A tyrosine on the target's last strand, flanked by a leucine and a glycine, marks the site examined here. The target is a diguanylate cyclase from Hyphomicrobiales, possibly just one domain of it, and the binder is a nanobody. Nothing here was measured: structures and binding effects are all computational predictions.

Target sequence: MAEILEALWSGRDGIDAGAAMLMCDIDDFKSLNDHLGHAEGDRCLATVAGVIAESVRRDFEHVARFGGEEFLVLLPSAEGSYAMAVAERVRLSVERAALPNPGSYGGGCVTVSIGVAVRTPGDRDVSHEELQRRADAALYQAKQSGRNRVALYGLRVT

Starting nanobody: QVQLVESGGGLVQAGGSLRLSCAASGRTFSSNTLGWFRQAPGKEREIVGAIFELINSTYYADSVRGRVTISRDYAQNTVYLQMNSLKPEDTAVYYCAAGGFLIIGRPPNVDDMAYWGQGTQVTVSS

Here is the predicted structure of the unmutated complex.
């Protein structure tokens, strides 16, 4: 992931292409581990990783595990509508897998919350670190709004 | 740092029309989420409509659907709310809002917005 980010942001040809980042986090994952044990938690992580990988274009779009239950998705050149469609596809696919989580706040199945941030072409002052921070802020808002949903970061600070 | 100033409010008879304006001041205004909210006396501030530029989408509350249009003038850095077929129930202070987040699956609410104007009064007489 880091090498891909550096290549895209440093830009050998100087073209400022847009990009989107999705920060995905498994809802109530600590409670899942507490109720079902870490072996089941590891299986959940593997299943969610597989769903995310199947939801992107493997030749252009990148998925990395960012932390314990977090996944970072990079969508080069993605517009906002496309990025939101990918995020919703991930969310729905995880929900439809119907993996048990008896500790779930929302009632018994594994879900994900997703924060989306978009860098439009010409928005040269947004580093990949800043875009990731925006996606993380949107993820936090998705969780505060009731989990199992997608939030888009709506302010482009100049 | 973003400052929003509403204008265009006033007194209008039921059935009439009014156009509200929201101008950004002080610096280049850039927001992908722009909205109008209103607050009637004794009621909570509620969404009227919003533009989500990054996804080319517009939301209108059911109470005003078909009667209002949100638009932008990028050259003047201004957002408009055109209101037609006004009813006494539309009497409220109208606020421009910008920034924040778009949450999929529900209407925009006040907690989704980062910046607010001071408001402009709209009064619709019967």
């Amino acid at each position: 992931m880091a090498e891909i980010l550096e290549a895209l942001w440093s830009g050998r040809d100087g073209i400022d292409a847009g990009a989107a980042m999705l920060m995905c986090d498994i809802d109530d994952f600590k409670s899942l581990n507490d109720h079902l044990g870490h072996a089941e938690g590891d299986r959940c992580l593997a299943t969610v990783a597989g769903v995310i990988a199947e939801s992107v274009r493997r030749d252009f779009e990148h998925v990395a595990r960012f932390g314990g239950e977090e996944f970072l998705v990079l969508l080069p050149s993605a517009e906002g509508s496309y990025a939101m469609a990918v995020a919703e596809r991930v969310r729905l696919s995880v929900e439809r897998a119907a993996l048990p989580n008896p500790g779930s706040y929302g009632g018994g199945c594994v879900t994900v919350s997703i924060g989306v941030a978009v860098r439009t072409p010409g928005d040269r002052d947004v580093s990949h670190e800043e875009l990731q921070r925006r996606a993380d802020a949107a993820l936090y808002q998705a969780k505060q709004s009731g989990r199992n949903r997608v939030a888009l970061y709506g302010l482009r600070v100049t | 740092q973003v400052q929003l100033v509403e204008s265009g409010g006033g007194l209008v008879q039921a059935g009439g029309s009014l156009r509200l304006s929201c101008a950004a001041s002080g610096r280049t205004f850039s927001s992908n989420t722009l909205g109008w909210f209103r607050q009637a006396p004794g009621k909570e501030r509620e969404i009227v409509g919003a533009i989500f530029e990054l996804i080319n989408s517009t939301y209108y509350a059911d109470s005003v659907r078909g009667r209002v249009t949100i638009s932008r003038d990028y050259a003047q850095n201004t957002v408009y709310l055109q209101m037609n077929s006004l009813k006494p129930e539309d009497t409220a202070v109208y606020y421009c809002a910008a920034g924040g987040f778009l949450i999929i699956g529900r209407p925009p609410n006040v907690d989704d917005m980062a910046y607010w104007g001071q408001g402009t009064q709209v009064t619709v007489s019967s």

Numbering runs sequentially along each chain, without an antibody scheme. Every edit is in the binder, and each variant is built from and compared with the best design so far.

## Variant 1

Does I104L leave the binder's predicted affinity intact?

Result: Predicted affinity actually increases, and I104L is carried forward. In CDR3, leucine keeps isoleucine's contacts with target M84 and V150 and its backbone hydrogen bond to V150, while also reaching target E88. Branching farther from the backbone may suit this space between helix and strand, although binder S30 loses its hydrogen bond to target R156.

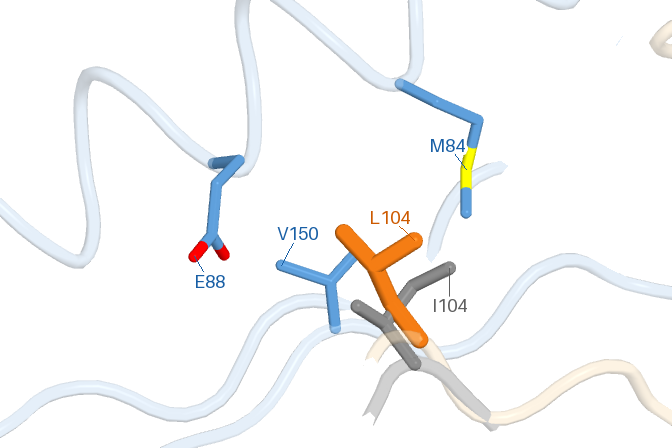
I104L beside target M84, E88 and V150, with the old side chain gray, the new one orange and target residues blue. Dashes in these pictures mark polar contacts in a single prediction; a bond that most other predictions lack is treated as absent in the text.

## Variant 2

Suppose G100D+F101Q were present. Would the nanobody be predicted to bind more poorly?

Result: Yes, far more poorly, with no reliable pose. In CDR3, G100 makes a backbone hydrogen bond with target G154, and F101 lies against target A137, A138, Q141 and Y153. Polar glutamine probably replaces that ring poorly, but the aspartate may share the blame.

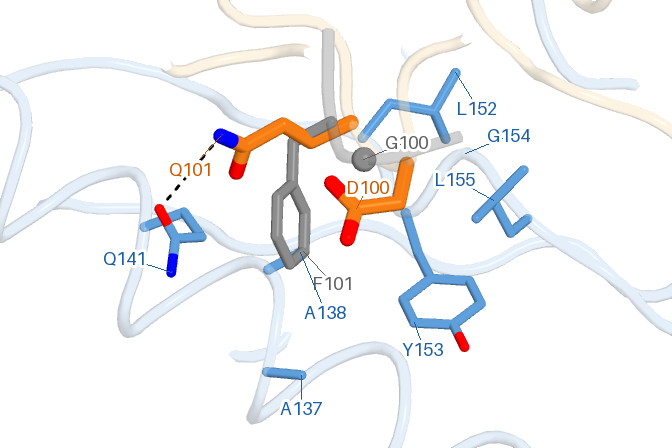
G100D+F101Q with target A137, A138, Q141 and L152 through L155.

## Variant 3

Is L54R+I103P predicted to bind better, worse or the same?

Result: Far worse, and its placement is uncertain. L54 in CDR2 normally touches target L152, while I103 in CDR3 meets target S145, R149 and A151. Arginine brings charge to a nonpolar contact, and proline could distort the stretch that pairs with the target's strand.

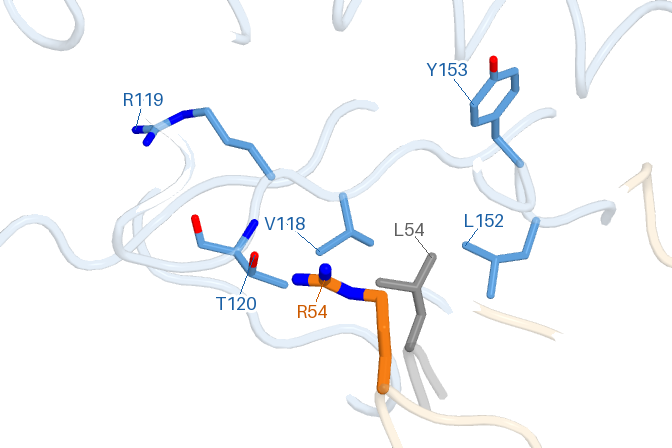
L54R, laid onto the earlier design's pose, with target V118, R119, T120, L152 and Y153.

## Variant 4

If G100A+F101N were made, would predicted binding suffer?

Result: Yes, severely, and no dependable pose emerges. Alanine adds a methyl group at the residue bonded to target G154. Small, polar asparagine seems unlikely to cover target A137, A138 and Y153 as phenylalanine does, though the two effects cannot be separated.

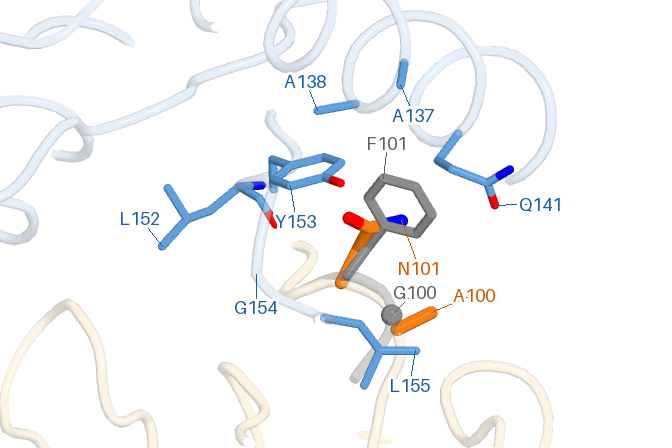
G100A+F101N with target A137, A138, Q141 and L152 through L155.

## Variant 5

Compared with the best design so far, does Y115F improve predicted binding?

Result: No, it is on a par, so tyrosine stays. This CDR3 ring touches target V157 in both forms, and phenylalanine also meets target L155. The hydroxyl appears dispensable beside these nonpolar side chains.

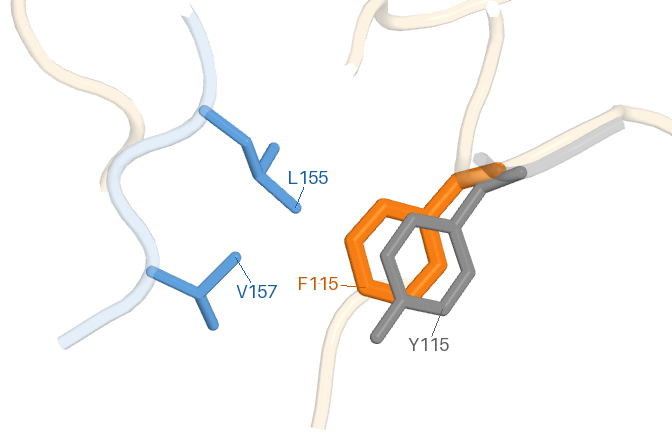
Y115F with target L155 and V157.

## Variant 6

Is I55S+I103L worth synthesizing for tighter binding?

Result: No, it is predicted to bind far worse and has no well-defined pose. Serine shrinks I55 in CDR2, which rests against target G80 and S81 and hydrogen-bonds to S81 through its backbone. Leucine removes the beta branch of I103, which may help hold CDR3 extended beside target R149 and A151. Either edit could be responsible.

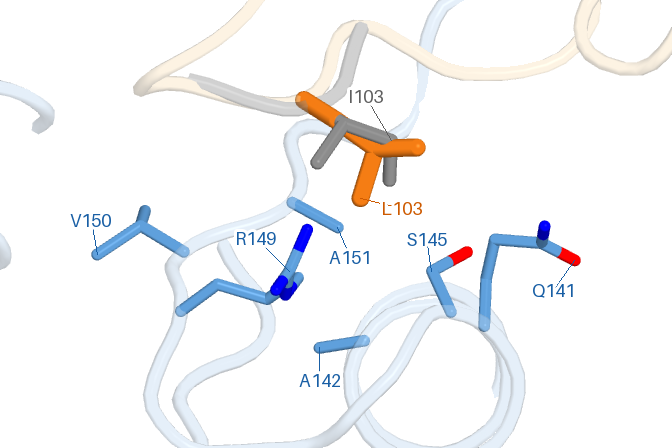
I103L with target Q141, A142, S145, R149, V150 and A151.

## Variant 7

Does N32L+F101L preserve predicted affinity?

Result: No, it drops sharply, and the pose cannot be trusted. N32 in CDR1 touches target L155 and hydrogen-bonds to its backbone, which a leucine side chain cannot do. At binder position 101, leucine stays hydrophobic but lacks the flat ring that meets target Y153.

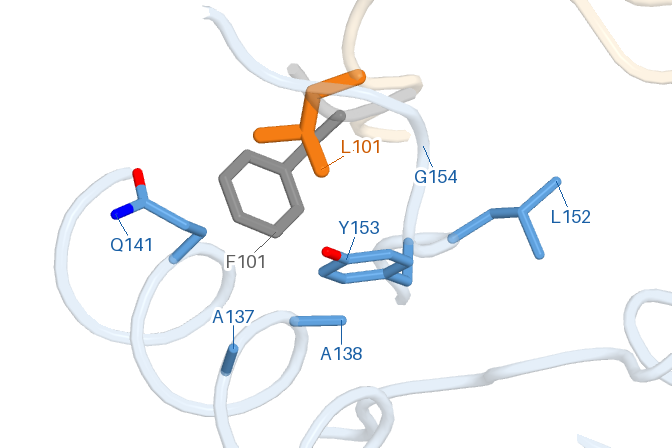
F101L with target A137, A138, Q141, L152, Y153 and G154.

## Variant 8

Suppose the binder carried F101R+L102V. Would it be a poorer binder in the model?

Result: Yes, much poorer, without a credible pose. Arginine puts charge where F101 covers a largely nonpolar target patch. Valine shortens L102, a CDR3 residue that meets target L152 through both packing and a backbone hydrogen bond. Both could weaken the center of the interface.

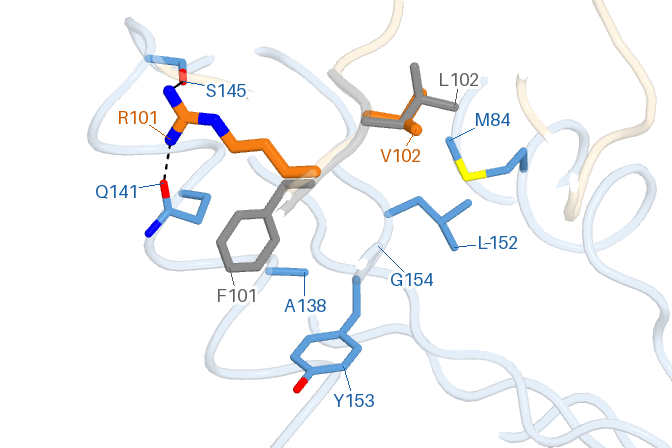
F101R+L102V with target M84, A138, Q141, S145, L152, Y153 and G154.

## Variant 9

Does R27F+L54Q come out better, worse or the same for predicted binding?

Result: About the same, and neither edit is kept. In CDR1, R27F trades a hydrogen bond to target T158 for contact with target L155. Binder Q54 still touches target L152 and adds hydrogen bonds to target R156 and the Y153 backbone. The cost of shedding water from polar groups may offset those bonds, or the edits may cancel.

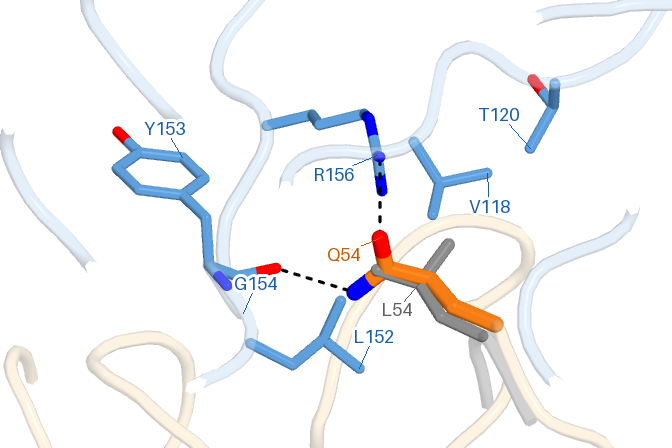
L54Q with target V118, T120, L152, Y153, G154 and R156.

## Variant 10

If R27Y+F101I were made, would modelled binding suffer?

Result: Yes, it would. Binder Y27 loses arginine's bond to target T158 and only grazes target G154, L155 and R156. Binder I101 keeps target A138, Q141 and Y153 but misses A137, and binder L54 loses target L152. Thinner packing plausibly contributes to the decline.

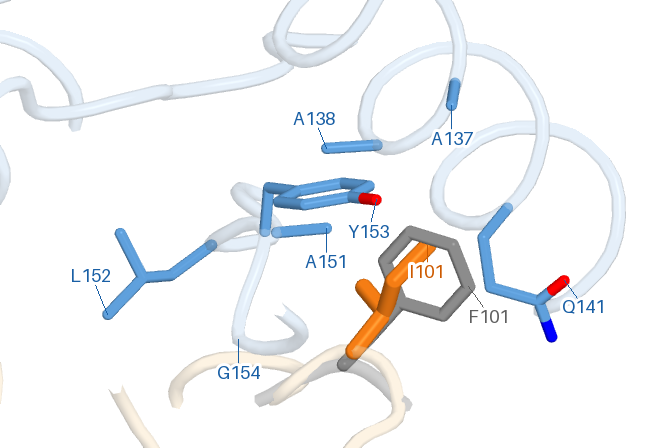
F101I with target A137, A138, Q141 and A151 through G154.

## Variant 11

Does G100P improve predicted binding over the best design so far?

Result: No, it declines. Proline keeps the backbone bond to target G154 and adds contact with target L155. Binder N32 gains target G154 and binder I55 gains target M84, while binder L104 loses target E88. These contacts do not clearly explain the decline, though proline's rigidity may strain CDR3.

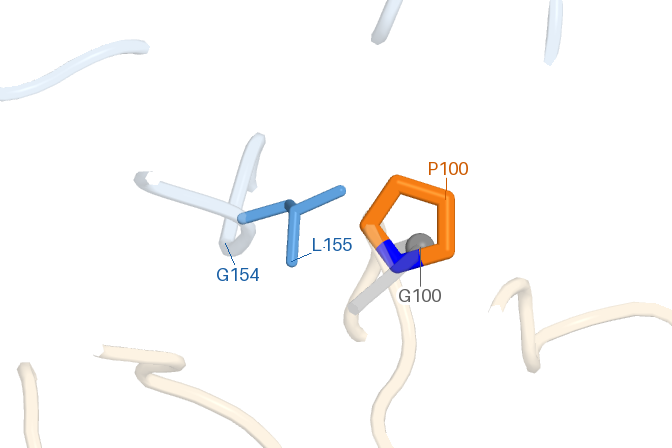
G100P with target G154 and L155.

## Variant 12

Is S31R worth making if the goal is tighter binding?

Result: Probably not, since predicted binding looks unchanged, and serine stays. In CDR1, serine only brushes target L155, whereas arginine reaches target T120. Binder R27 also gains target V157, and binder N32 bonds to the target R156 backbone. These added contacts bring no evident benefit.

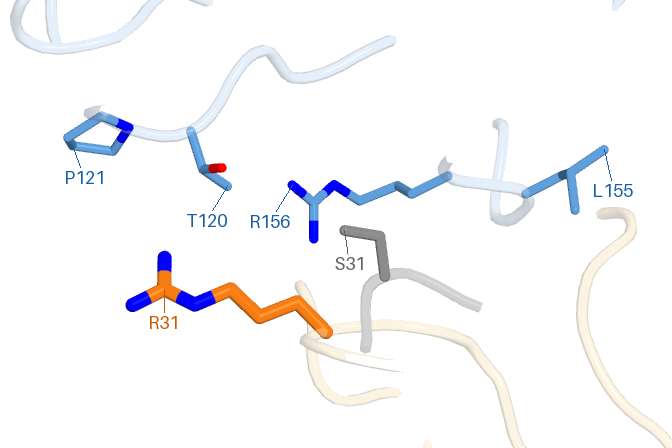
S31R with target T120, P121, L155 and R156.

## Variant 13

Does G100D on its own leave predicted affinity intact?

Result: No, it drops. Aspartate retains the backbone bond to target G154 and touches target L155, so lost contacts are not the explanation. Its short side chain may hold the charge too close to that leucine. The drop is smaller than in variant 2, suggesting that F101Q adds harm there.

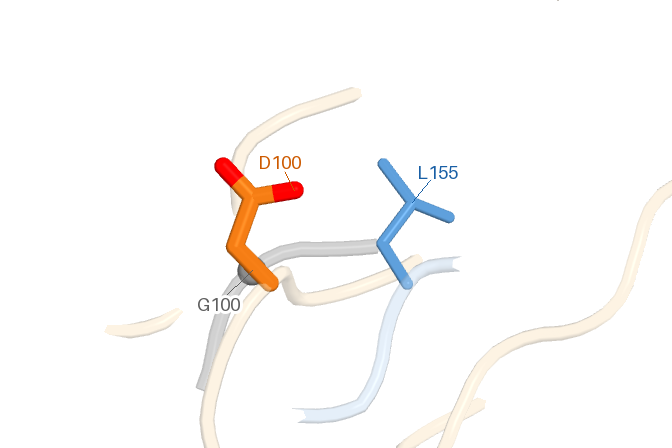
G100D with target L155.

## Variant 14

Suppose F101D+L102D were present. Would the model show a poorer binder?

Result: Yes, a far poorer one, with its position on the target unresolved. Two carboxylates replace the hydrophobic side chains that cover target A137, A138, L152 and Y153. Burying adjacent negative charges there is probably costly.

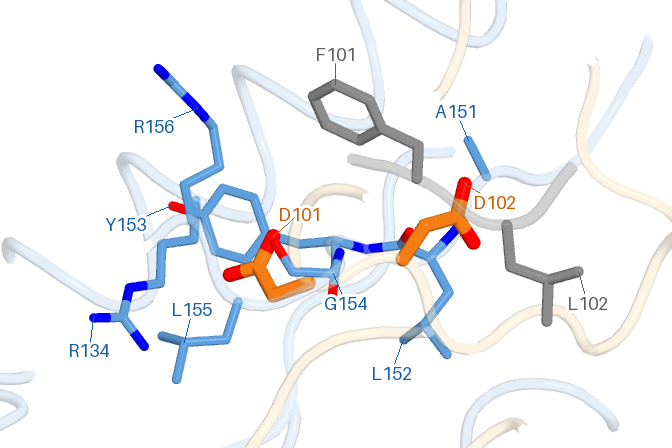
F101D+L102D, laid onto the earlier design's pose, with target R134 and A151 through R156.

## Variant 15

Is predicted binding better, worse or the same with F101L+D112V?

Result: Far worse, with no convincing pose. D112 in CDR3 has no lasting target contact, so suspicion falls on losing the F101 ring from target A137, A138, Q141 and Y153. Valine could still disturb the loop's shape, however.

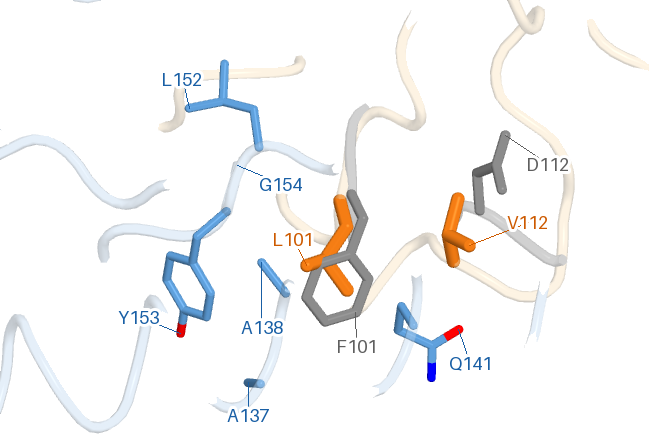
F101L+D112V with target A137, A138, Q141, L152, Y153 and G154.

## Variant 16

If N32A+G100E were made, would predicted binding suffer?

Result: No, it would improve, and both edits are carried forward. Binder A32 gives up asparagine's contacts with target L155 and instead sits against target G154, bonding backbone to backbone. Binder E100 keeps its own backbone bond to G154 and touches L155. Binder T28 gains hydrogen bonds to target T158 and binder F29 meets target V157, although binder L104 loses target E88.

Alanine may let CDR1 settle along the target's tail, and glutamate may hold its charge farther out than aspartate can. Neither edit is tested alone.

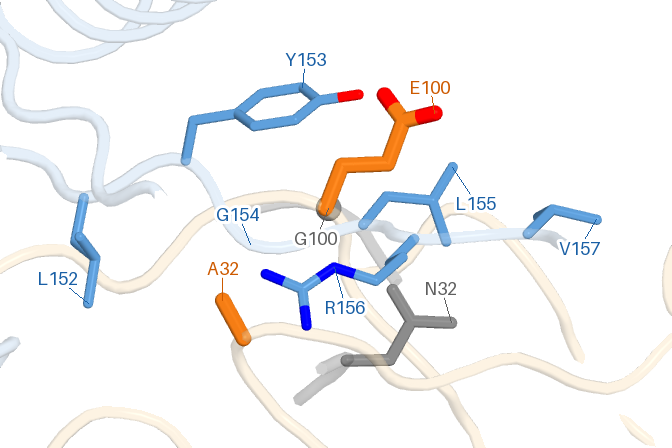
N32A+G100E with target L152 through V157.

## Variant 17

Against the best design so far, does I55D+N109R improve predicted binding?

Result: Yes, and both edits are kept. Binder D55 abandons isoleucine's contacts with target G80 and S81, and position 109 in CDR3 makes no stable contact before or after. Binder L54 picks up target G80 and binder Y115 gains target V157, while binder E100 loses target L155. Direct contacts do not explain the gain, which may reflect a shift in the loops.

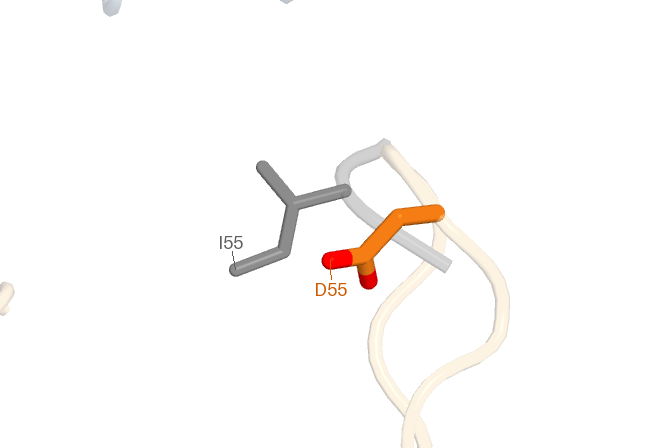
I55D, with the old binder laid onto the new pose and no target residue close enough to be drawn.

## Variant 18

Is L54S+E100L worth synthesizing for tighter binding?

Result: No, it is predicted to bind far worse. Binder L54 touches target G80 and L152, whereas serine only skims G80 and S81. Binder L100 keeps the backbone bond to target G154 but meets L155 in place of glutamate's partner, Y153. Binder V2, in the framework, also loses target V157. Lost packing at position 54 is a plausible cause, though not an isolated one.

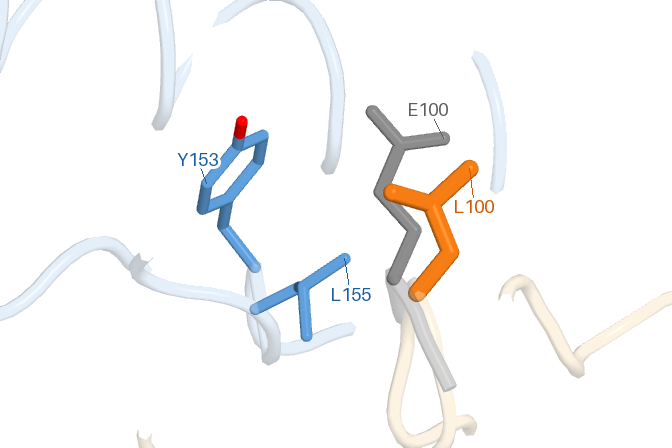
E100L with target Y153 and L155.

## The overall best design

Variant 17 is the overall best, carrying N32A+I55D+G100E+I104L+N109R. It is predicted to bind far better than the starting nanobody, and its interface is modelled with confidence.

Final nanobody: QVQLVESGGGLVQAGGSLRLSCAASGRTFSSATLGWFRQAPGKEREIVGAIFELDNSTYYADSVRGRVTISRDYAQNTVYLQMNSLKPEDTAVYYCAAGEFLILGRPPRVDDMAYWGQGTQVTVSS

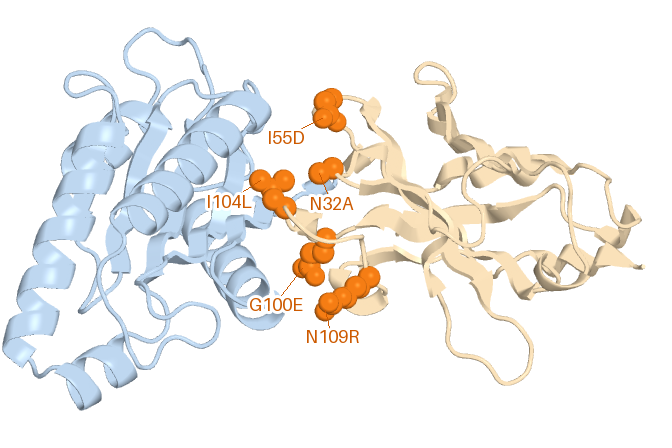
The whole final complex, with the target pale blue, the binder pale orange and side chains that differ from the start as orange spheres.

## What this target wants

The predictions favor a binder that pairs its backbone with the target's last strand and tail. CDR3 residues 100, 102 and 104 bond to target G154, L152 and V150, while CDR1 residues 28, 30 and 32 bond to target T158, R156 and G154.

Hydrophobic binder side chains complete the interface: F101 against target A137, A138, Q141 and Y153; L102 against L152; I103 against Q141, R149 and A151; and leucine in preference to isoleucine at 104, against M84 and V150. Every variant that replaces F101, L102 or I103 fares worse, though each carries a second edit.

The predictions also favor small A32 paired with E100, and D55 paired with R109. Binder position 54 seems to need enough length to reach target L152, with leucine retained and glutamine tolerated alongside R27F. Either tyrosine or phenylalanine serves at 115.

They argue against proline or aspartate at binder position 100, against losing the ring at 101, and against charge or proline at 101 through 103. Extra contacts alone do not guarantee better predicted binding.